# A nanobody against a thioredoxin domain-containing protein

We start with a nanobody of 121 residues, sitting with all three CDR loops against a thioredoxin domain-containing protein from Thermodesulfobacteriota. Every structure and outcome here is computed, so take them as plausible predictions that no experiment has checked.

Here is the target: MITEITDREFEASIKGGLVIALFYKDKCPYCNAMKKILTKFAGMPAAQGKQIKYFQLNRESCPETVKELGVSRIPSLFIFRDNEKIAEKTGDVTYRQLEKMVS

And here is the starting nanobody: QVQLQESGGGLVQAGGSLRLSCAASGTTASIVMTGWYRQAPGKEREFVAAIILTGVTDYADSVKGRFTISRDNAKNTVYLQMNSLKPEDTAVYYCAVALSDSPDLSEFPYWGQGTQVTVSS

A model of the two together, with the target as the first chain:
């Protein structure tokens, strides 16, 4: 349930509510593992009650957003609440860390 | 400097099994991802499987259900259990790692020398 978006959709996508955005690239096993972590997290009680929107952005297709956010390492997670970045995490993340970042 | 040693390759008949090992040494940095890749003669190197520090795995479609990647933290070793082997699995298998201080986690900076797996029909 992670939706692919690009530079065109990014500003509208983070405009309201709670958003997790994953920056990834193709042929990236770490990125694939991160997608699995987010998919499982989305089904957990901590996530279910928060109406979180899940997006993914390909670094190579989103140069404007990558530059604006300063995305330097892949994979990276960025978390927004009502258009404001409230957290970011590069690399591996635990479910406990995800719970804290969205709480 | 991290060093990787693959072992467990060899010749096996189709339908058989092998377990490859990748032992890491020479670093105090945390290994955050270990992967297996393979390269058959005349082909590009291709992804096989990976495991990240939290234990989450990824597999190429061609090996799902037949290969299992696992980690023994006490031995600092990652295994690839290869079951139901096919002639198409014949290749040199390489392990690779990324460390916690790697500048980009989307790629593997450190590679082993490889171990040959040959599956006869």
């Amino acid at each position: 349930m992670i939706t692919e978006i690009t530079d065109r959709e990014f500003e509208a996508s983070i405009k309201g509510g709670l958003v997790i955005a994953l920056f990834y690239k193709d042929k990236c096993p770490y990125c694939n593992a991160m997608k699995k972590i987010l998919t499982k997290f989305a089904g957990m009680p901590a996530a279910q009650g928060k109406q979180i929107k899940y997006f993914q952005l390909n670094r190579e297709s989103c140069p404007e957003t990558v530059k604006e956010l300063g995305v330097s390492r892949i994979p990276s997670l960025f978390i927004f609440r009502d258009n404001e970045k409230i957290a970011e995490k590069t690399g591996d993340v635990t479910y406990r860390q995800l719970e804290k970042m969205v709480s | 400097q991290v060093q990787l040693q693959e072992s467990g390759g060899g010749l096996v008949q189709a339908g058989g099994s092998l377990r490859l090992s990748c032992a890491a040494s020479g670093t105090t940095a945390s290994i955050v991802m270990t992967g297996w890749y393979r390269q058959a003669p005349g082909k590009e190197r291709e992804f096989v499987a990976a495991i990240i520090l939290t234990g989450v795995t990824d597999y190429a479609d061609s090996v799902k259900g037949r290969f299992t990647i696992s980690r023994d933290n006490a031995k600092n070793t990652v295994y690839l259990q290869m079951n139901s082997l096919k002639p198409e699995d014949t290749a040199v298998y390489y392990c690779a790692v990324a460390l916690s201080d790697s500048p980009d986690l989307s790629e593997f900076p450190y590679w082993g020398q490889g171990t040959q797996v040959t599956v006869s029909s």

Numbering runs sequentially along each chain, without an antibody scheme. The nanobody's M33, F47 and A50 gather around target P29, on a helix. Along that helix, CDR2 lays I52 against target Y30 and A33, and V56 against A33, K36 and I37. Binder D58 engages target N32 and K36, while binder T54 hydrogen-bonds to D92 in a target loop. In CDR3, L105 and S106 pair their backbones with target I74, and D104 and E107 form salt bridges with target R59 and K25, respectively.

Each round mutates the best design so far, which we call the reference. Mutations carry forward only when they improve on it.

Round 1. The predicted change in binding for V56Y with S106V is a large decrease. The tyrosine reaches target Y95 but leaves A33 and K36, and binder T54 loses its hydrogen bonds to target D92. The valine still packs where serine did, without the backbone bond to target I74. Both loops are disturbed, so either mutation could be responsible.

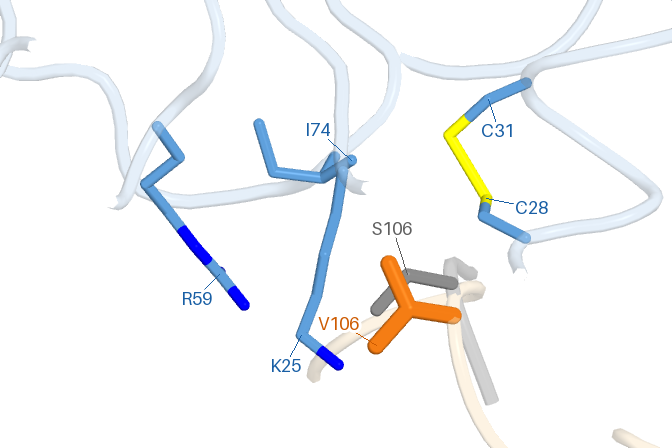
S106V beside target K25, C28 and I74, with the old side chain gray, the new one orange and target residues blue. The close-ups each come from a single predicted structure, whose polar contacts are dashed; only those that persist from model to model count as bonds in the text.

Round 2. Relative to the reference, A50S seems to disfavor complex formation in the model. Alanine's methyl group rests on target P29, whereas serine only grazes it, and binder D58 stops packing against target N32. A polar hydroxyl is probably a poorer partner for the nonpolar proline ring.

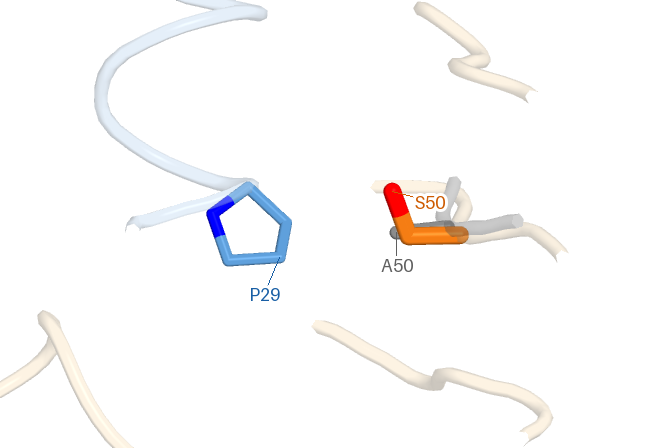
A50S next to target P29.

Round 3. With the reference as our baseline, P103I, L105E and E107F together lower predicted affinity. Binder I103 gains a backbone hydrogen bond to target R73, and E105 forms a salt bridge with that arginine but gives up the backbone pairing with I74. Phenylalanine at 107 cannot keep the salt bridge to target K25. The losses apparently outweigh the gains.

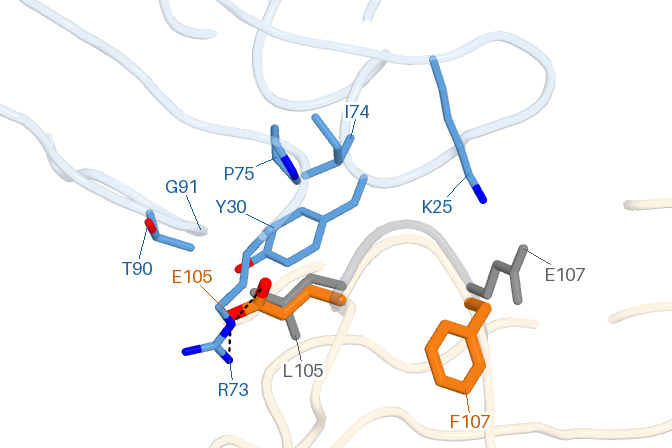
L105E and E107F among target K25, Y30, R73 and I74.

Round 4. For L99V, the predicted change in binding is an increase. This CDR3 leucine has no lasting contact with the target, and valine merely brushes target R73, while binder L105 gains packing against target T90. Such small changes hardly explain the result, though the smaller residue may let the loop settle. L99V joins the reference.

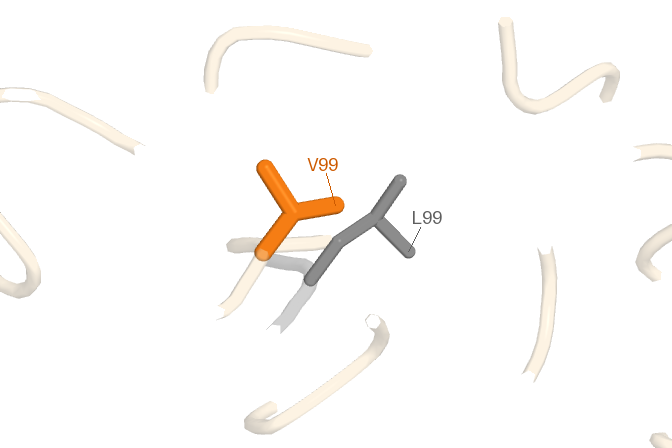
L99V, with no target residue near enough to draw.

Round 5. Compared with the reference, V32F with S102R is expected to strongly disfavor the complex. In CDR1, phenylalanine leans on target Y30 just as valine does. The new arginine loses the backbone hydrogen bond to target R73, perhaps because like charges repel. Elsewhere, binder I52 and T54 lose contacts with target D92, and binder S106 leaves target C28.

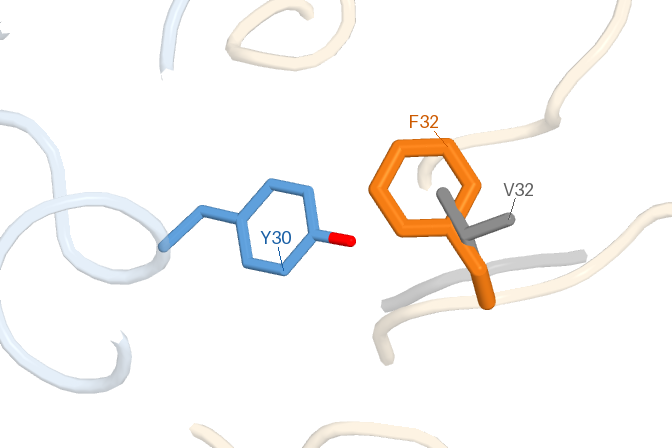
V32F beside target Y30.

Round 6. Against the same baseline, T57F and S106F sharply lower computed affinity. Binder position 57 keeps its hydrogen bond to target K36, which runs through the binder's backbone. Position 106 loses its backbone bond to target I74, and CDR2 again gives up contacts with target D92. The echo of round 1 suggests that 106 has little room, although neither round isolates it.

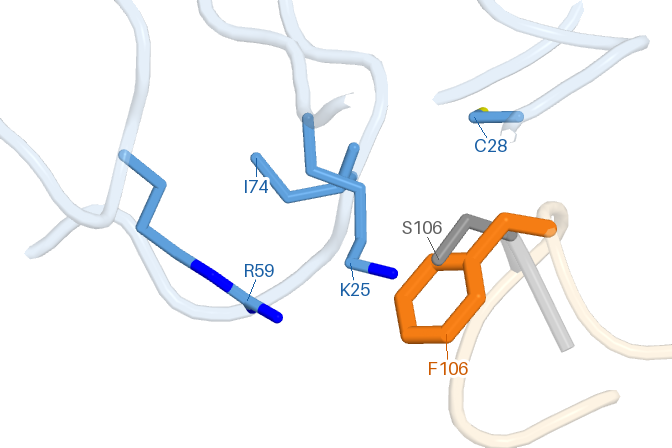
S106F near target K25, C28, R59 and I74.

Round 7. The modelled effect of L53Y, D104Q and L105M on binding is a large decrease. Tyrosine spreads over target Y30, D92 and V93, but its neighbors I52 and T54 lose contacts with D92. Glutamine trades the salt bridge to target R59 for hydrogen bonds to the target backbone, and methionine drops the pairing with target I74. New contacts, you see, can come at the expense of existing ones.

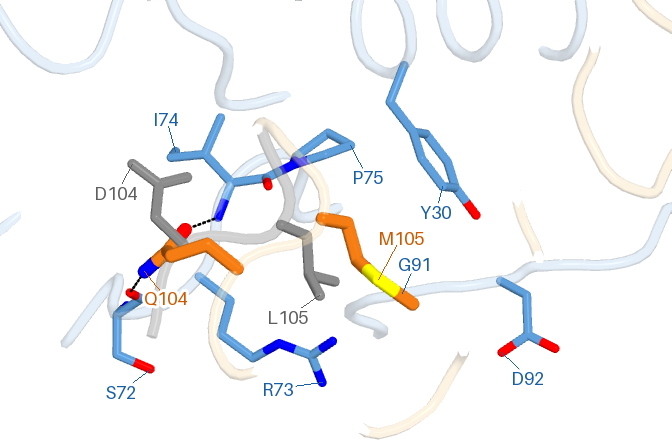
L105M and D104Q with target Y30, S72, R73, I74 and G91.

Round 8. Relative to the reference, I52M, S102T and L105D are predicted to strongly disfavor complex formation. Beforehand, binder I52 nestles among target Y30, A33 and D92, while S102 and L105 hold the target loop at R73 and I74. The variant cannot be placed reliably, so we cannot say which contacts go or which mutation matters.

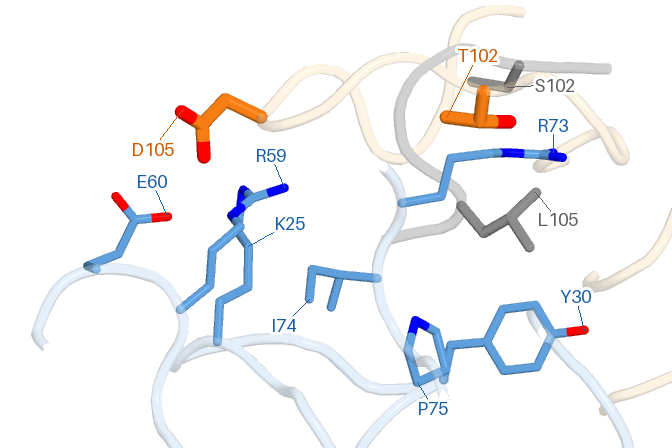
L105D and S102T laid onto the reference's pose, near target Y30, R73 and I74.

Round 9. Taking the reference as baseline, V56L greatly lowers predicted affinity. Valine touches target A33, K36 and I37, but leucine keeps only I37. Binder I52 and T54 also lose their packing and hydrogen bonds, respectively, with target D92. Since this mutation stands alone, we can infer that a longer side chain here probably pushes CDR2 out of place, as tyrosine may in round 1.

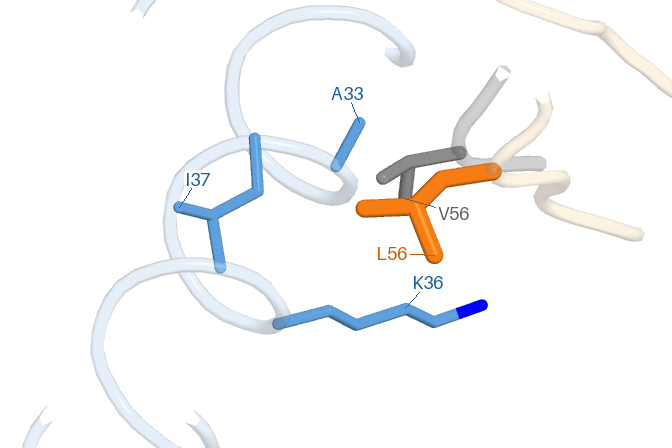
V56L against target A33, K36 and I37.

Round 10. For V32W, the computed change in binding is a large decrease. Tryptophan keeps valine's contact with target Y30 and adds one with G91, with no evident loss elsewhere. The contacts do not explain this result.

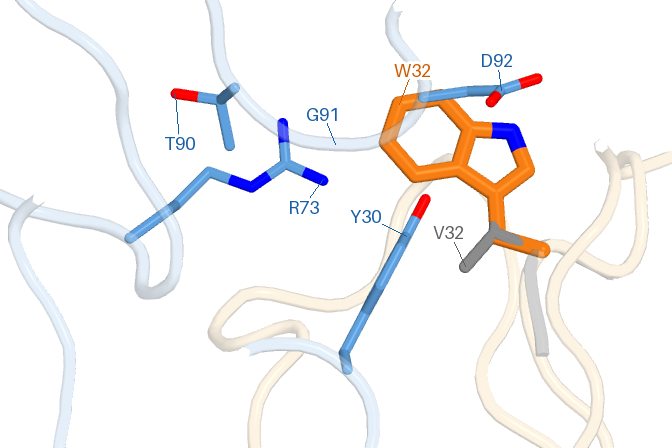
V32W near target Y30, R73 and G91.

Round 11. Set beside the reference, T54S with V56S seems to favor complex formation in the model. Binder S54 sheds threonine's packing but keeps the hydrogen bonds to target D92. Binder S56 stays against target A33 and I37 and adds a hydrogen bond to the A33 backbone. Small hydroxyl side chains plausibly suit this close approach, even though binder S106 loses packing with target K25 and I74. We cannot divide the credit, and both mutations enter the reference.

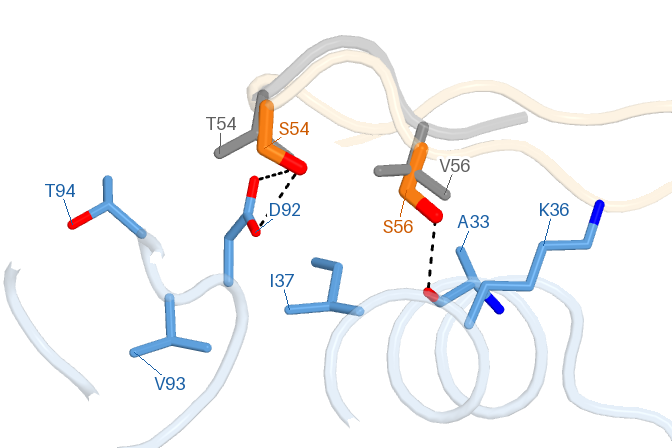
T54S and V56S with target A33, K36, I37 and D92.

Round 12. From this new baseline, D58G steeply lowers predicted affinity. Aspartate lies against target P29 and N32 and hydrogen-bonds to the latter. With glycine, no dependable arrangement of the complex emerges. Removing the side chain probably takes away an anchor, and it may also loosen the backbone.

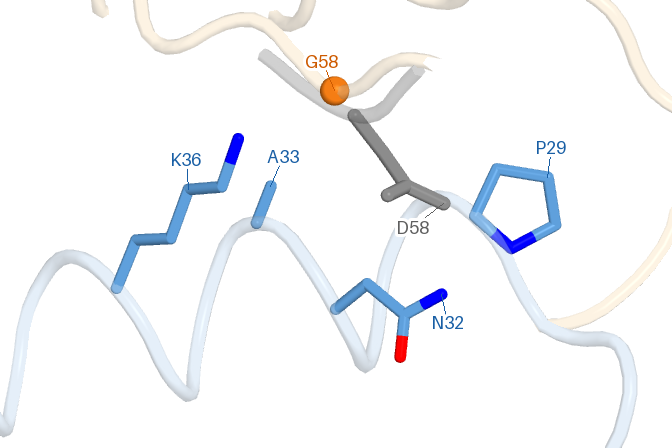
D58G beside target P29, N32, A33 and K36.

Round 13. The expected change in binding for M33Y with S102Q is a large decrease. Tyrosine covers target P29 and Y30 as methionine does, and glutamine retains the backbone bond to target R73. Binder I52 gains contact with target M34, while binder S106 loses target C28. That modest exchange leaves the size of the drop unexplained.

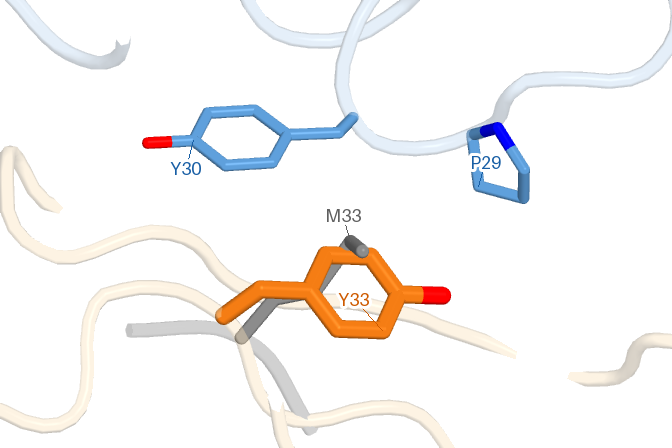
M33Y against target P29 and Y30.

Round 14. Relative to the reference, P103E, L105D and P109K are predicted to favor complex formation. Position 105 exchanges its packing on target Y30, R73 and T90, and its backbone bond to I74, for a salt bridge with R73. Binder E103 only skims that arginine, and K109 makes no stable contact. Binder S106 picks up target Y30 as V32 lets go, and the links from binder S100 to target R73 and from D104 to target R59 disappear. Negative charge near R73 may be what helps, but L105D also features in round 8, so its company evidently matters. All three mutations carry forward.

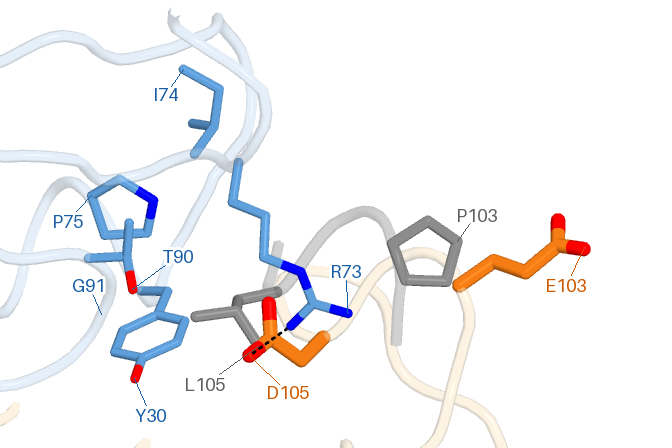
L105D and P103E near target Y30, R73, I74 and T90.

Round 15. With the updated reference as baseline, S54N, T57L and S102F sharply lower modelled affinity. The original residues hydrogen-bond to target D92, K36 and R73, respectively. The variant's position on the target is too uncertain to read. Disturbing several polar attachments at once may be more than the interface tolerates.

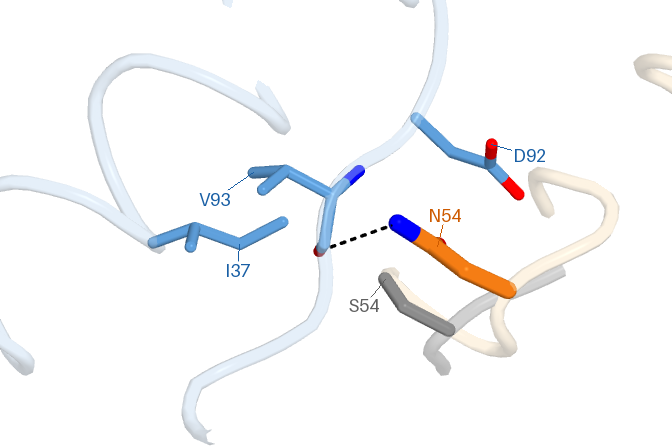
S54N beside target I37, D92 and V93.

Round 16. For I52Y with E103Y, the predicted change in binding is a large decrease. Again, the model finds no trustworthy placement. Binder I52 sits among target Y30, A33 and D92, whereas E103 scarcely meets target R73. Crowding at 52 is a reasonable guess, but the lost charge at 103 could contribute.

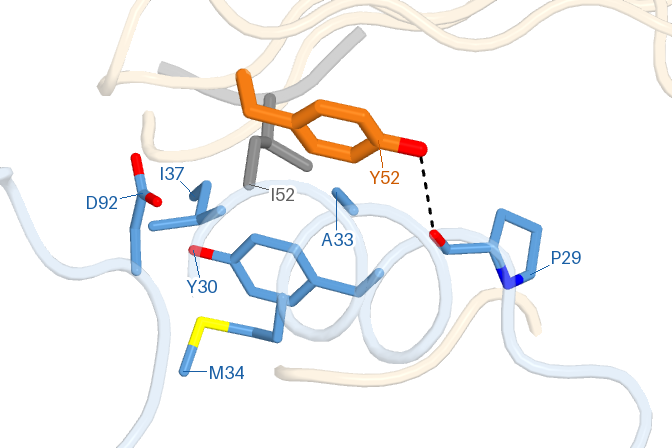
I52Y among target Y30, A33, M34, I37 and D92.

Round 17. Compared with the reference, V32L with S54R appears in the model to strongly disfavor the complex. Binder position 32 remains at the fringe of target Y30. Arginine forms a salt bridge with target D92 and reaches T94, but binder L53 and S102 lose backbone hydrogen bonds to target D92 and R73, respectively. An attractive charge pair may not repay the cost of fitting in a long side chain.

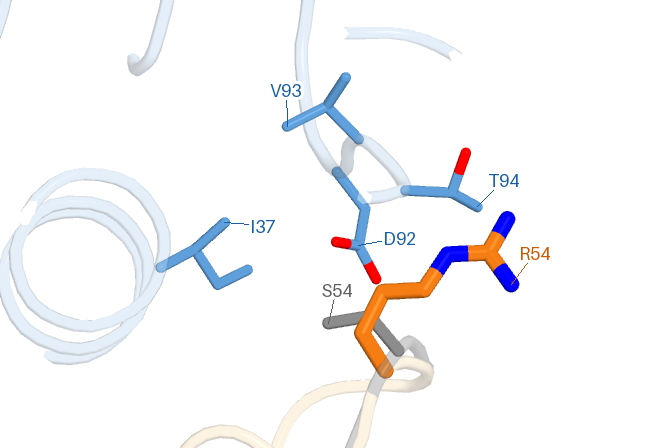
S54R near target I37, D92, V93 and T94.

That leaves the design from round 14 as the best overall, carrying T54S, V56S, L99V, P103E, L105D and P109K. It is predicted to bind far better than the starting nanobody, and its interface is modelled with confidence.

Here is its sequence: QVQLQESGGGLVQAGGSLRLSCAASGTTASIVMTGWYRQAPGKEREFVAAIILSGSTDYADSVKGRFTISRDNAKNTVYLQMNSLKPEDTAVYYCAVAVSDSEDDSEFKYWGQGTQVTVSS

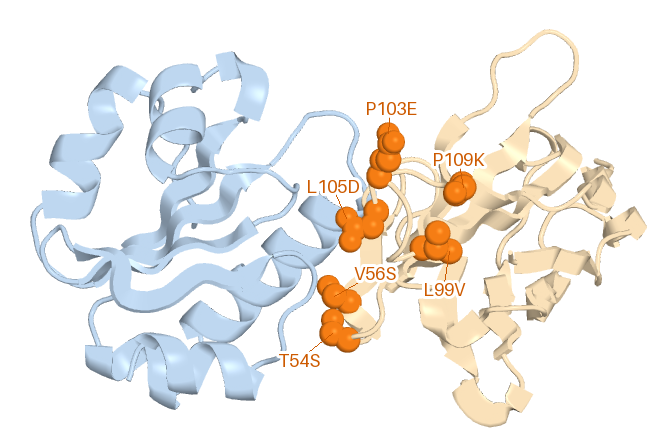
The whole final complex, with the target pale blue, the binder pale orange and side chains that differ from the start as orange spheres.

So what does this target want? Along its helix, the predictions favor nonpolar packing from binder M33, F47 and I52 around target P29, Y30 and A33, with alanine preferred to serine at binder position 50. They also favor keeping binder D58 against target N32, while binder T57 holds target K36. At binder positions 54 and 56, the preferred pair is two serines, small enough to sit close and hydrogen-bond to target D92 and the A33 backbone.

In CDR3, the predictions favor acidic residues facing the target's basic ones: D105 toward target R73, and D104 and E107 toward target K25. The support for D105 comes only together with E103 and K109. Valine does better than leucine at binder position 99, and serine looks safest at 102 and 106, although those two are never changed alone.

What the predictions discourage is extra bulk at binder positions 32 and 56, and less certainly at 33, 52, 54 and 106. Be especially wary of a larger side chain that gains a contact of its own while costing CDR2 its hydrogen bonds to target D92.